# Side-chain replacements in a minibinder against a YcfA family protein

The target was a YcfA family protein from Micavibrio aeruginosavorus, possibly a single domain of it. Its site spanned an early helix bearing Val10, Asp11, Thr14 and His15, strands bearing Lys19, Cys20 and Glu28, and a helical stretch from Ser80 to Leu91.

Target sequence: MPTLKHNDMVDILTHDGWKCVGQTGSHEQFKHDAKPNVVTVTNHGPKDIPCGTVRSILKTAGLDNVLKQLQHGASIKQLSKQMAKEMRAHLA

Starting binder, 76 residues: LSFLSFASAGNRRFMLRAGRRIMALPTLAERRRLARRAARELYRRLERNRPPGESRANVRRQARFQYRLWLLMIED

Backbone model:
Amino acid sequence: MPTLKHNDMVDILTHDGWKCVGQTGSHEQFKHDAKPNVVTVTNHGPKDIPCGTVRSILKTAGLDNVLKQLQHGASIKQLSKQMAKEMRAHLA
Amino acid sequence: LSFLSFASAGNRRFMLRAGRRIMALPTLAERRRLARRAARELYRRLERNRPPGESRANVRRQARFQYRLWLLMIED
Repeated sequence: MPTLKHNDMVDILTHDGWKCVGQTGSHEQFKHDAKPNVVTVTNHGPKDIPCGTVRSILKTAGLDNVLKQLQHGASIKQLSKQMAKEMRAHLA
Repeated sequence: LSFLSFASAGNRRFMLRAGRRIMALPTLAERRRLARRAARELYRRLERNRPPGESRANVRRQARFQYRLWLLMIED
């Protein structure tokens, strides 16, 4: 599974509709209008997020589909291009 | 629409309209310039309407996220 940085994780959450609603120190809390869970992401700057932490965040966020893609070798760049393709389709 | 669901309906409409305006321009340089200007306007819109429970850092992240999407779209 590829490594993720904080900004990569935040981009994935933002795409799914998660919003940062609070922060205690380096711990940022995210909420989703349609989901009951609170997802906490620790901001350690440019450092890689441990793989176990990535799995935990994505499972709590209900993003098992994203986790599966990462486990099957999808890159962050490929995921970002997919998001941009979705944007372009909505312009038509 | 789960796409761009971090934004209100009005802001989503702005983002889609801006995307169409960007793609209507003939050159990459013009498209990139308009994308940057649209991102600044989106930031102002999000900050002006930021709910009390939403962080200011989140507003910046949402605007940067949309800016990156416009840039990837231009390059595609």

All structures and binding effects described here came from prediction, and none from experiment. Each mutant was made from, and compared with, the best design so far, called the reference. Replaced residues always belong to the binder.

## Gly19Glu

Gly19Glu was disfavored by the calculation. In the binder's first helix, glycine had only grazed target Leu91, whereas glutamate formed a salt bridge with target Arg88. The binder shifted, however, and its Phe6, Leu69 and Met73 lost packing against target Thr14, Met83 and Arg88, respectively. The new ion pair and some fresh packing elsewhere apparently did not repay those losses.

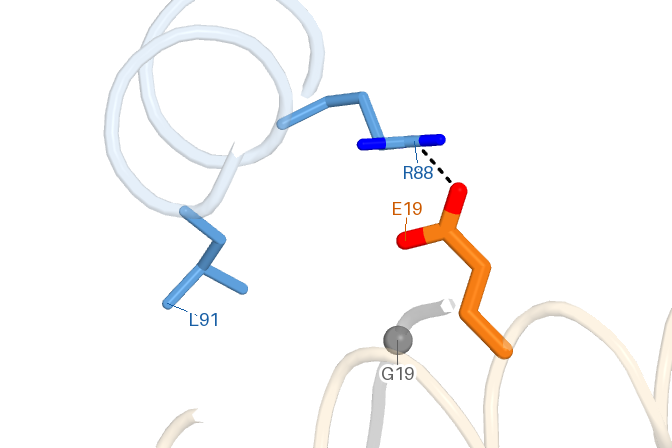
Gly19Glu beside target Arg88 and Leu91, with the old side chain gray, the new one orange and target residues blue. These views use one predicted model apiece and draw its polar contacts as dashes; a bond that most other predictions lack is treated as absent in the text.

## Leu1Val + Phe65Lys

Leu1Val + Phe65Lys was a far poorer predicted binder, with no reliable placement on the target. Leu1 had rested on target His90, and Phe65, in the third helix, on target Asp11, Thr14, His15 and Met83. A flexible, charged lysine would cover that patch poorly, though the two replacements were not separated.

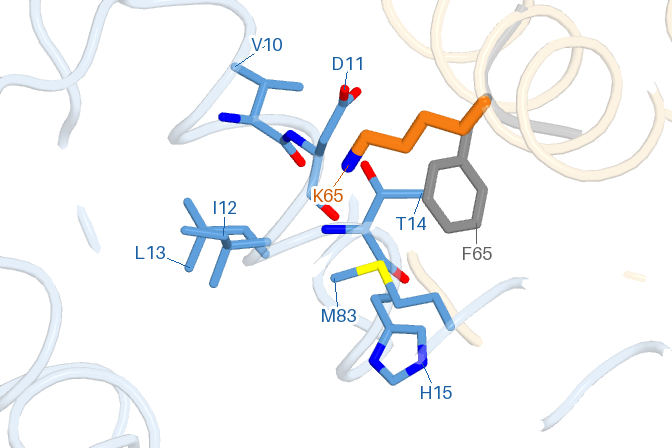
Phe65Lys overlaid on the reference pose, near target Asp11, Thr14, His15 and Met83.

## Met15Ala

Met15Ala was predicted to destabilize the complex severely, leaving its geometry uncertain. Met15, in the first helix, had made only marginal contact with target Met87, too little to explain the result. It may have supported the binder's own fold.

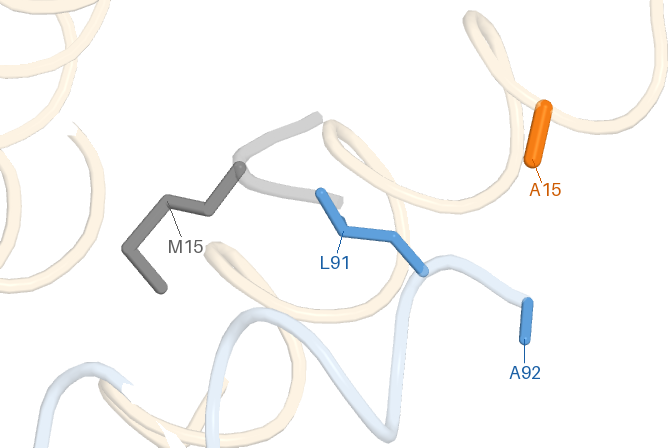
Met15Ala overlaid on the reference pose, near target Leu91 and Ala92.

## Arg20Lys + Phe65Leu + Arg68His

Arg20Lys + Phe65Leu + Arg68His underperformed badly in silico, and no dependable complex emerged. The replacements affected Arg20's packing on target Leu91, the patch under Phe65, and Arg68's salt bridge with target Asp11. Histidine, short and mostly neutral, would be unlikely to maintain that bridge.

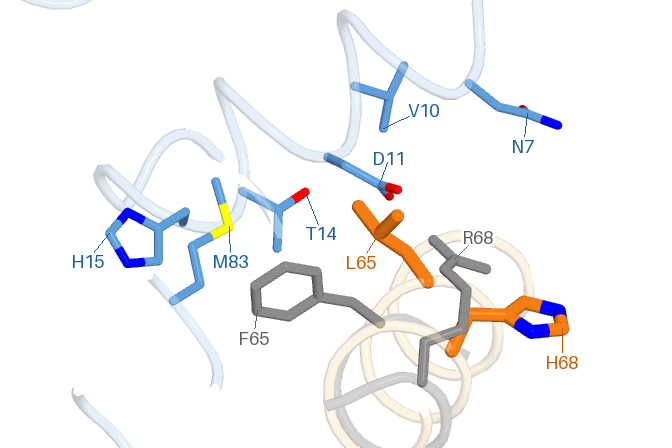
Phe65Leu and Arg68His overlaid on the reference pose, near target Asp11, Thr14, His15 and Met83.

## Asn58Glu + Met73Ile

Asn58Glu + Met73Ile was predicted to bind more tightly and became the reference. Both positions lay in the third helix. Glu58 kept asparagine's contacts with target Cys20, including a hydrogen bond to its backbone, and also packed on target Lys19, which gained a salt bridge with binder Glu54. Ile73 gave up a backbone hydrogen bond to target Arg88 but added target Ala84 and Met87 to its packing on Arg88 and Leu91. Either charge complementarity or broader nonpolar contact could have helped.

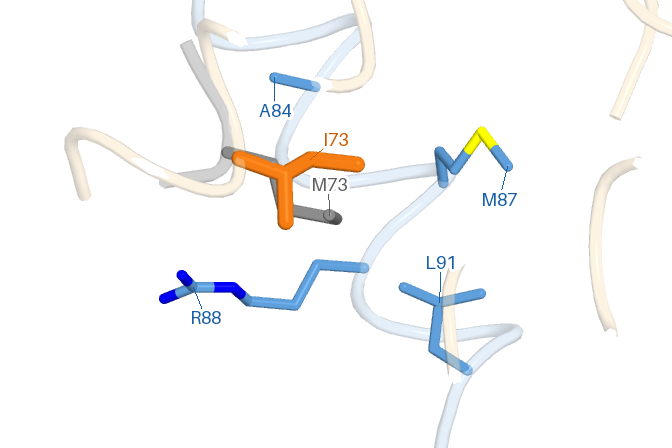
Met73Ile among target Ala84, Met87, Arg88 and Leu91.

## Leu1His + Arg20Met

The calculation strongly disfavored Leu1His + Arg20Met and could not dock it convincingly. Leu1 and Arg20 had packed on target His90 and Leu91, respectively. Disturbing both may have loosened this end of the interface.

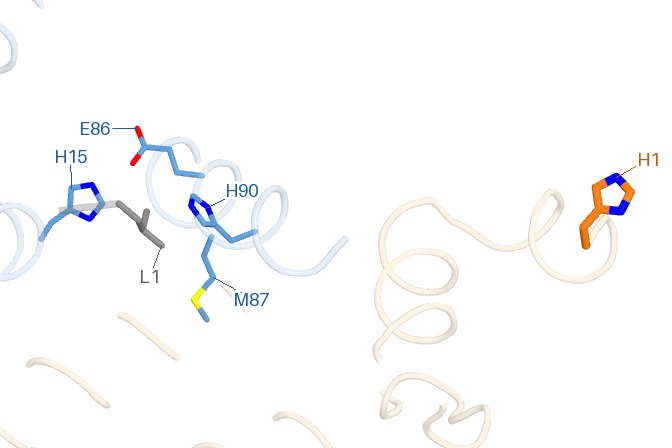
Leu1His overlaid on the reference pose, near target His15, Glu86, Met87 and His90.

## Ser2Arg + Phe65Leu + Glu75Asp

Ser2Arg + Phe65Leu + Glu75Asp was predicted to bind much more weakly. Ser2, in the opening loop, had hydrogen-bonded to the backbone of target His15 and packed on Asp16, whereas arginine merely brushed the surface. Leu65 retained target Thr14 and His15 but lost Asp11 and Met83. Neither acid at binder position 75 made lasting contact, so the other two replacements were likelier causes.

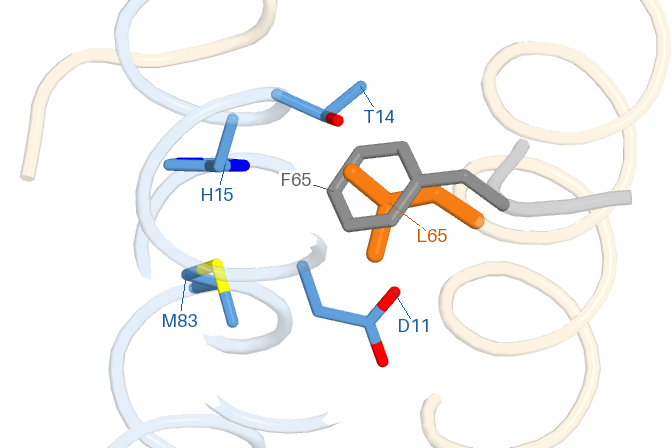
Phe65Leu beside target Asp11, Thr14, His15 and Met83.

## Ala57Phe

Ala57Phe left predicted binding essentially unchanged and was not kept. Neither side chain at this third-helix position engaged the target steadily, and a new hydrogen bond from binder Ser5 to the backbone of target Asp16 brought no evident benefit.

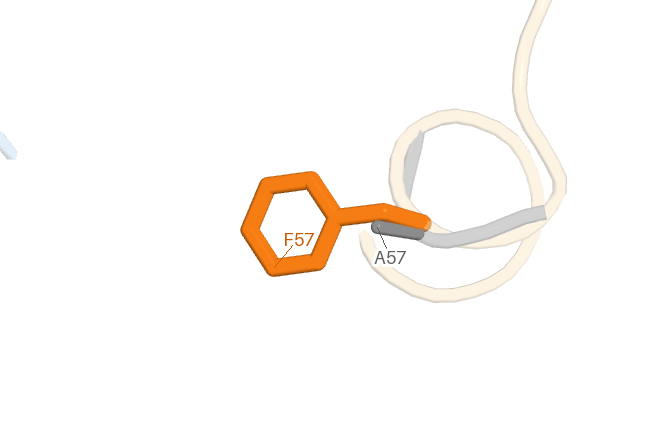
Ala57Phe, with no target residue close enough to be drawn.

## Leu1Met + Ala39Gly + Ser55Ala

Leu1Met + Ala39Gly + Ser55Ala outperformed the reference in silico and replaced it. Met1 lay on target His15 and Asp16, whereas leucine had lain on His90. Binder Phe6 gained target Gly17, while binder Ile73 lost target Leu91. Positions 39, in the second helix, and 55, in a loop, had no persistent target contact before or after. The opening loop may have settled better, but no single replacement could be credited.

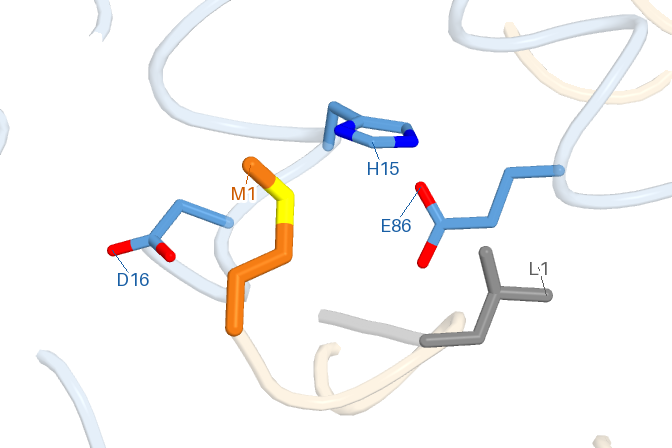
Leu1Met near target His15, Asp16 and Glu86, with the old binder overlaid on the new pose.

## Ala57Phe in the new reference

Ala57Phe was now predicted to stabilize the complex and was carried forward. Where alanine had made no steady contact, the ring packed on target Cys20, Gln23 and Glu28. Binder Arg61 gained a salt bridge with target Glu28, although binder Glu54 lost its bridge with target Lys19. The preceding three replacements had presumably brought this position within reach of the target's strands.

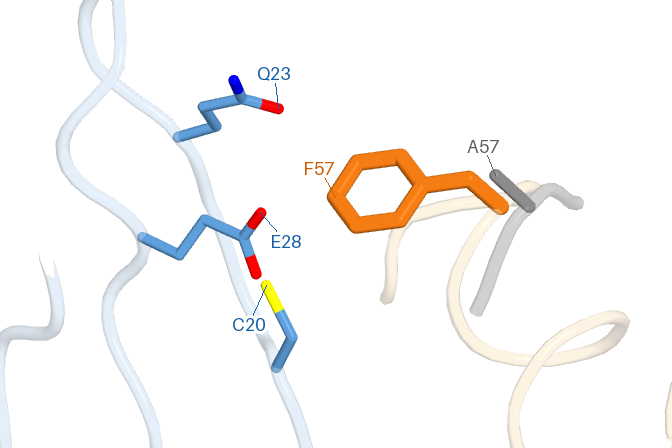
Ala57Phe beside target Cys20, Gln23 and Glu28.

## Glu54Asn + Phe65Ala + Leu69Val

Glu54Asn + Phe65Ala + Leu69Val was a much poorer predicted binder, without a trustworthy binding mode. Glu54, in a loop, had only skimmed the target, but Phe65 and Leu69 had covered adjoining patches, the latter on target Met83, Ala84 and Met87. Shrinking both probably hollowed out the center of the interface.

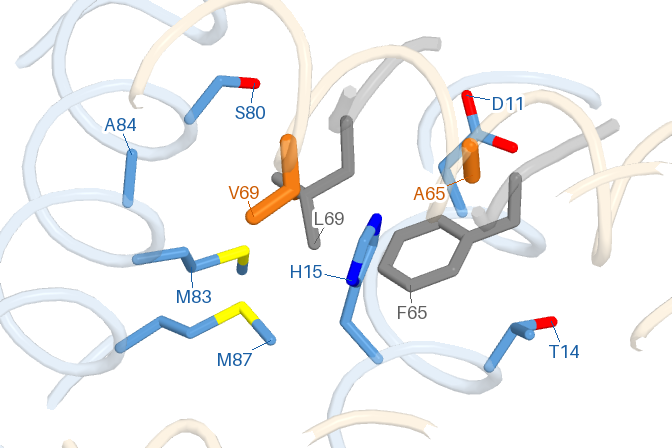
Phe65Ala and Leu69Val near target Thr14, His15, Met83, Ala84 and Met87.

## Gln62Met + Phe65Arg + Leu69Gln

Gln62Met + Phe65Arg + Leu69Gln was heavily disfavored by the calculation. The binder moved to a different surface: Met62 met target Pro36, Arg65 grazed target Lys59, Thr60 and Asp64, and Gln69 hydrogen-bonded to the backbone of target Thr40. Polar groups at 65 and 69 probably suited the original patch around target Met83 poorly.

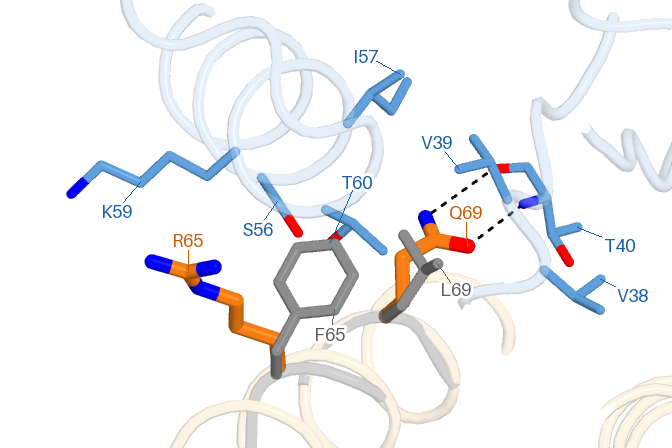
Phe65Arg and Leu69Gln near target Thr40, Lys59 and Thr60, with the old binder overlaid on the new pose.

## Phe65Leu

Phe65Leu alone was predicted to bind far more weakly. Leucine again held target Thr14 and His15 but lost Asp11 and Met83, and binder Phe6, Phe57 and Leu69 each lost a contact. Hydrophobicity alone seemed insufficient: the broad ring had bridged two target helices, and leucine reached only one.

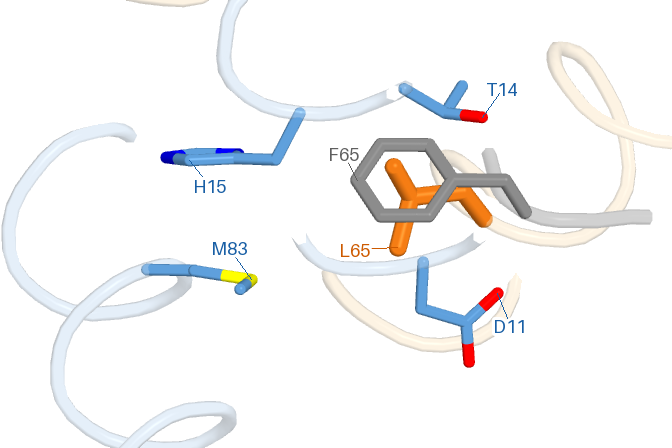
Phe65Leu beside target Asp11, Thr14, His15 and Met83.

## Glu54Thr + Arg61Asn + Leu72Tyr

Glu54Thr + Arg61Asn + Leu72Tyr fell far below the reference in silico and found no well-defined position. Arg61 had hydrogen-bonded to target His6, packed on Val10 and paired with Glu28, a span probably beyond asparagine. Tyrosine may also have been too bulky where Leu72 had rested on target Ser80 and Ala84.

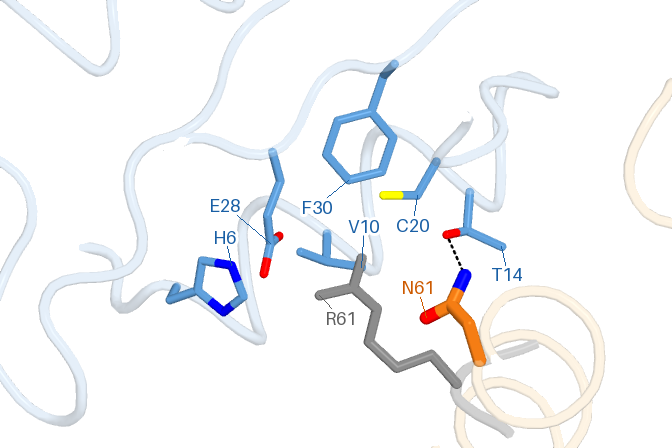
Arg61Asn near target His6, Val10 and Glu28.

## Leu16Met + Arg20Glu + Gln66Leu

Leu16Met + Arg20Glu + Gln66Leu was predicted to destabilize the complex greatly. Met16 gained packing on target Leu91 and Ala92, but Leu66 held target Met87 less closely than glutamine had, and Glu20 lost steady contact altogether. Arg20 had hydrogen-bonded to the backbone of target His90 and Leu91. Exposed carbonyls at a helix end generally suit a positive hydrogen-bond donor, so the charge reversal plausibly contributed.

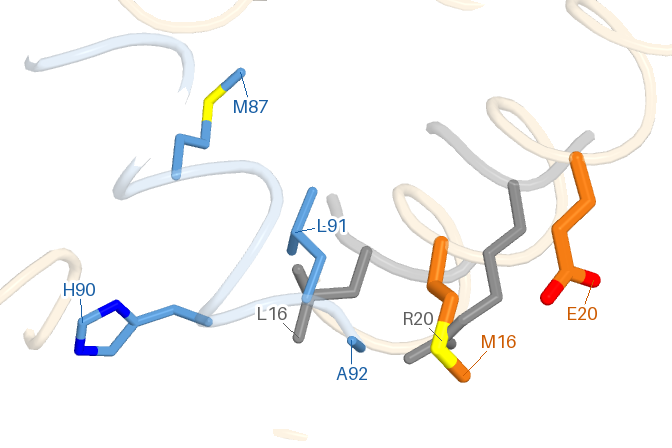
Leu16Met and Arg20Glu near target Met87, His90, Leu91 and Ala92.

## Glu54Arg + Leu69Phe

The calculation strongly disfavored Glu54Arg + Leu69Phe, whose placement was left unresolved. Phenylalanine may have crowded the space that Leu69 filled against target Met83, Ala84 and Met87, while Arg54 could have repelled target Lys19.

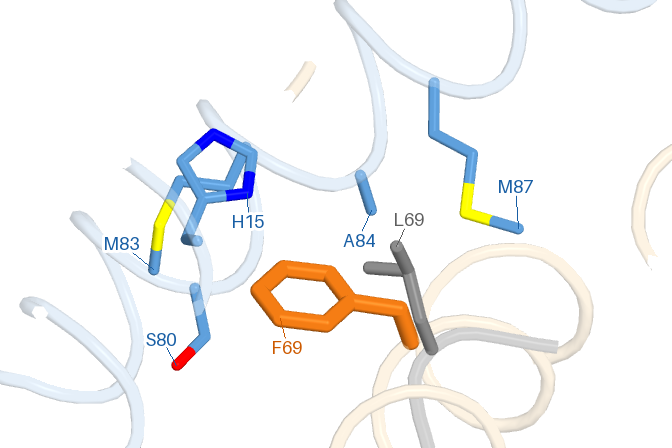
Leu69Phe near target Met83, Ala84 and Met87.

## Glu54Val

Glu54Val was a far poorer predicted binder. Glutamate had lightly touched target Lys19, Cys20 and Val21, and valine only the latter two, a small difference for so large an effect. However, binder Phe57 lost target Glu28, and binder Glu58 lost its hydrogen bond to target Cys20. The acid may have steadied this region through its attraction to target Lys19 or its influence on loop shape.

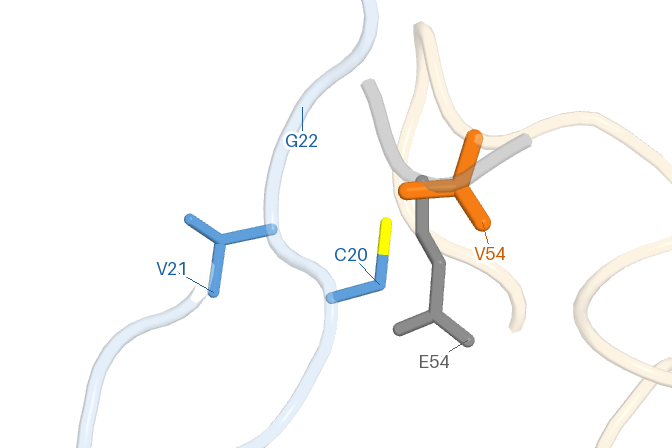
Glu54Val near target Cys20, Val21 and Gly22, with the old binder overlaid on the new pose.

## Phe57Gln + Arg61Tyr + Arg68Lys

Phe57Gln + Arg61Tyr + Arg68Lys was favored by the calculation and became the reference. Gln57 still packed on target Cys20 and now hydrogen-bonded to Gln23 and Glu28. Tyr61 traded arginine's salt bridge with target Glu28 for a hydrogen bond, and its ring packed on target His6, Val10, Cys20, Glu28 and Phe30. Lys68 kept the bridge to target Asp11 and added a hydrogen bond to Ser80, while binder Glu54 regained its bridge with target Lys19. All three new side chains appeared to combine reach with suitable polar partners, though their contributions were not isolated.

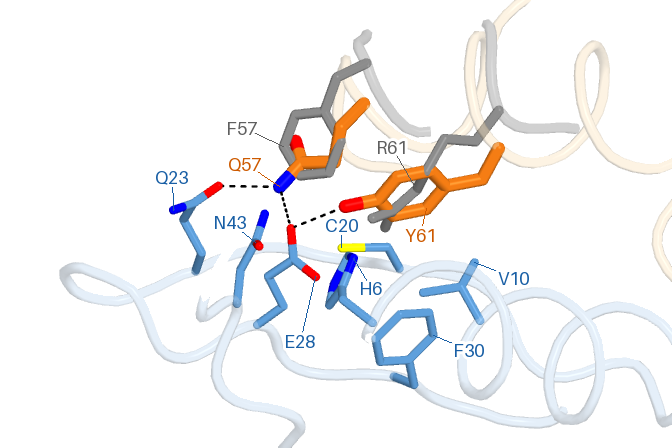
Arg61Tyr and Phe57Gln among target His6, Val10, Cys20, Gln23, Glu28 and Phe30.

## Gly19Val + Phe65Thr + Leu72Asp

Gly19Val + Phe65Thr + Leu72Asp underperformed by a wide margin in silico. The binder docked elsewhere, with Val19 on target Gln29, Thr65 on target Lys59 and Thr60, and Asp72 on target Thr53 and Ser56. Losing the ring at 65 and putting a charge at 72 probably undermined the original packing.

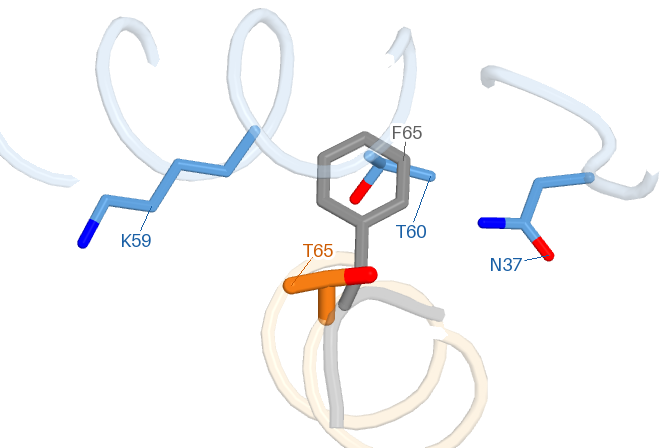
Phe65Thr near target Asn37, Lys59 and Thr60, with the old binder overlaid on the new pose.

## What the predictions favor

The best design carried Leu1Met + Ala39Gly + Ser55Ala + Ala57Gln + Asn58Glu + Arg61Tyr + Arg68Lys + Met73Ile. It was a far better predicted binder than the start, with a confidently modelled interface.

Final sequence: MSFLSFASAGNRRFMLRAGRRIMALPTLAERRRLARRAGRELYRRLERNRPPGEARQEVRYQARFQYKLWLLIIED

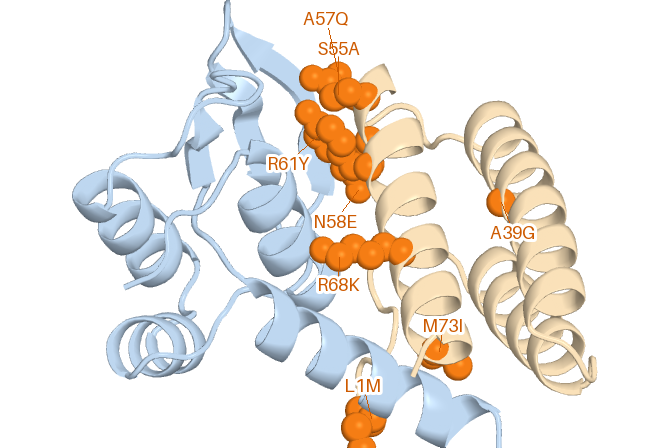
The final complex, with the target pale blue, the binder pale orange and side chains that differ from the start as orange spheres.

The predictions favored an interface carried by the binder's third helix. Phe65 supplied a broad ring between target Thr14, His15 and Met83, and every mutant lacking it fared much worse. Medium-sized aliphatic side chains, Leu69, Leu72 and Ile73, covered the target helix around Ala84 and Met87. Tyr61 offered a ring for target Val10 and Phe30 and a hydroxyl for Glu28.

Around this core, the favored pattern was acids at binder positions 54 and 58 near target Lys19, a hydrogen-bonding glutamine at 57, a positive charge at 68 facing target Asp11, and Arg20 at the backbone of target His90 and Leu91.

On single replacements, the calculations argued against shrinking Phe65, trimming Met15 to alanine, turning Glu54 into valine, or adding glutamate at 19, whose salt bridge came with a displaced binder. Less certainly, since these changes came in groups, they argued against resizing Leu69 or Leu72, making either polar, or reversing the charge of Arg20.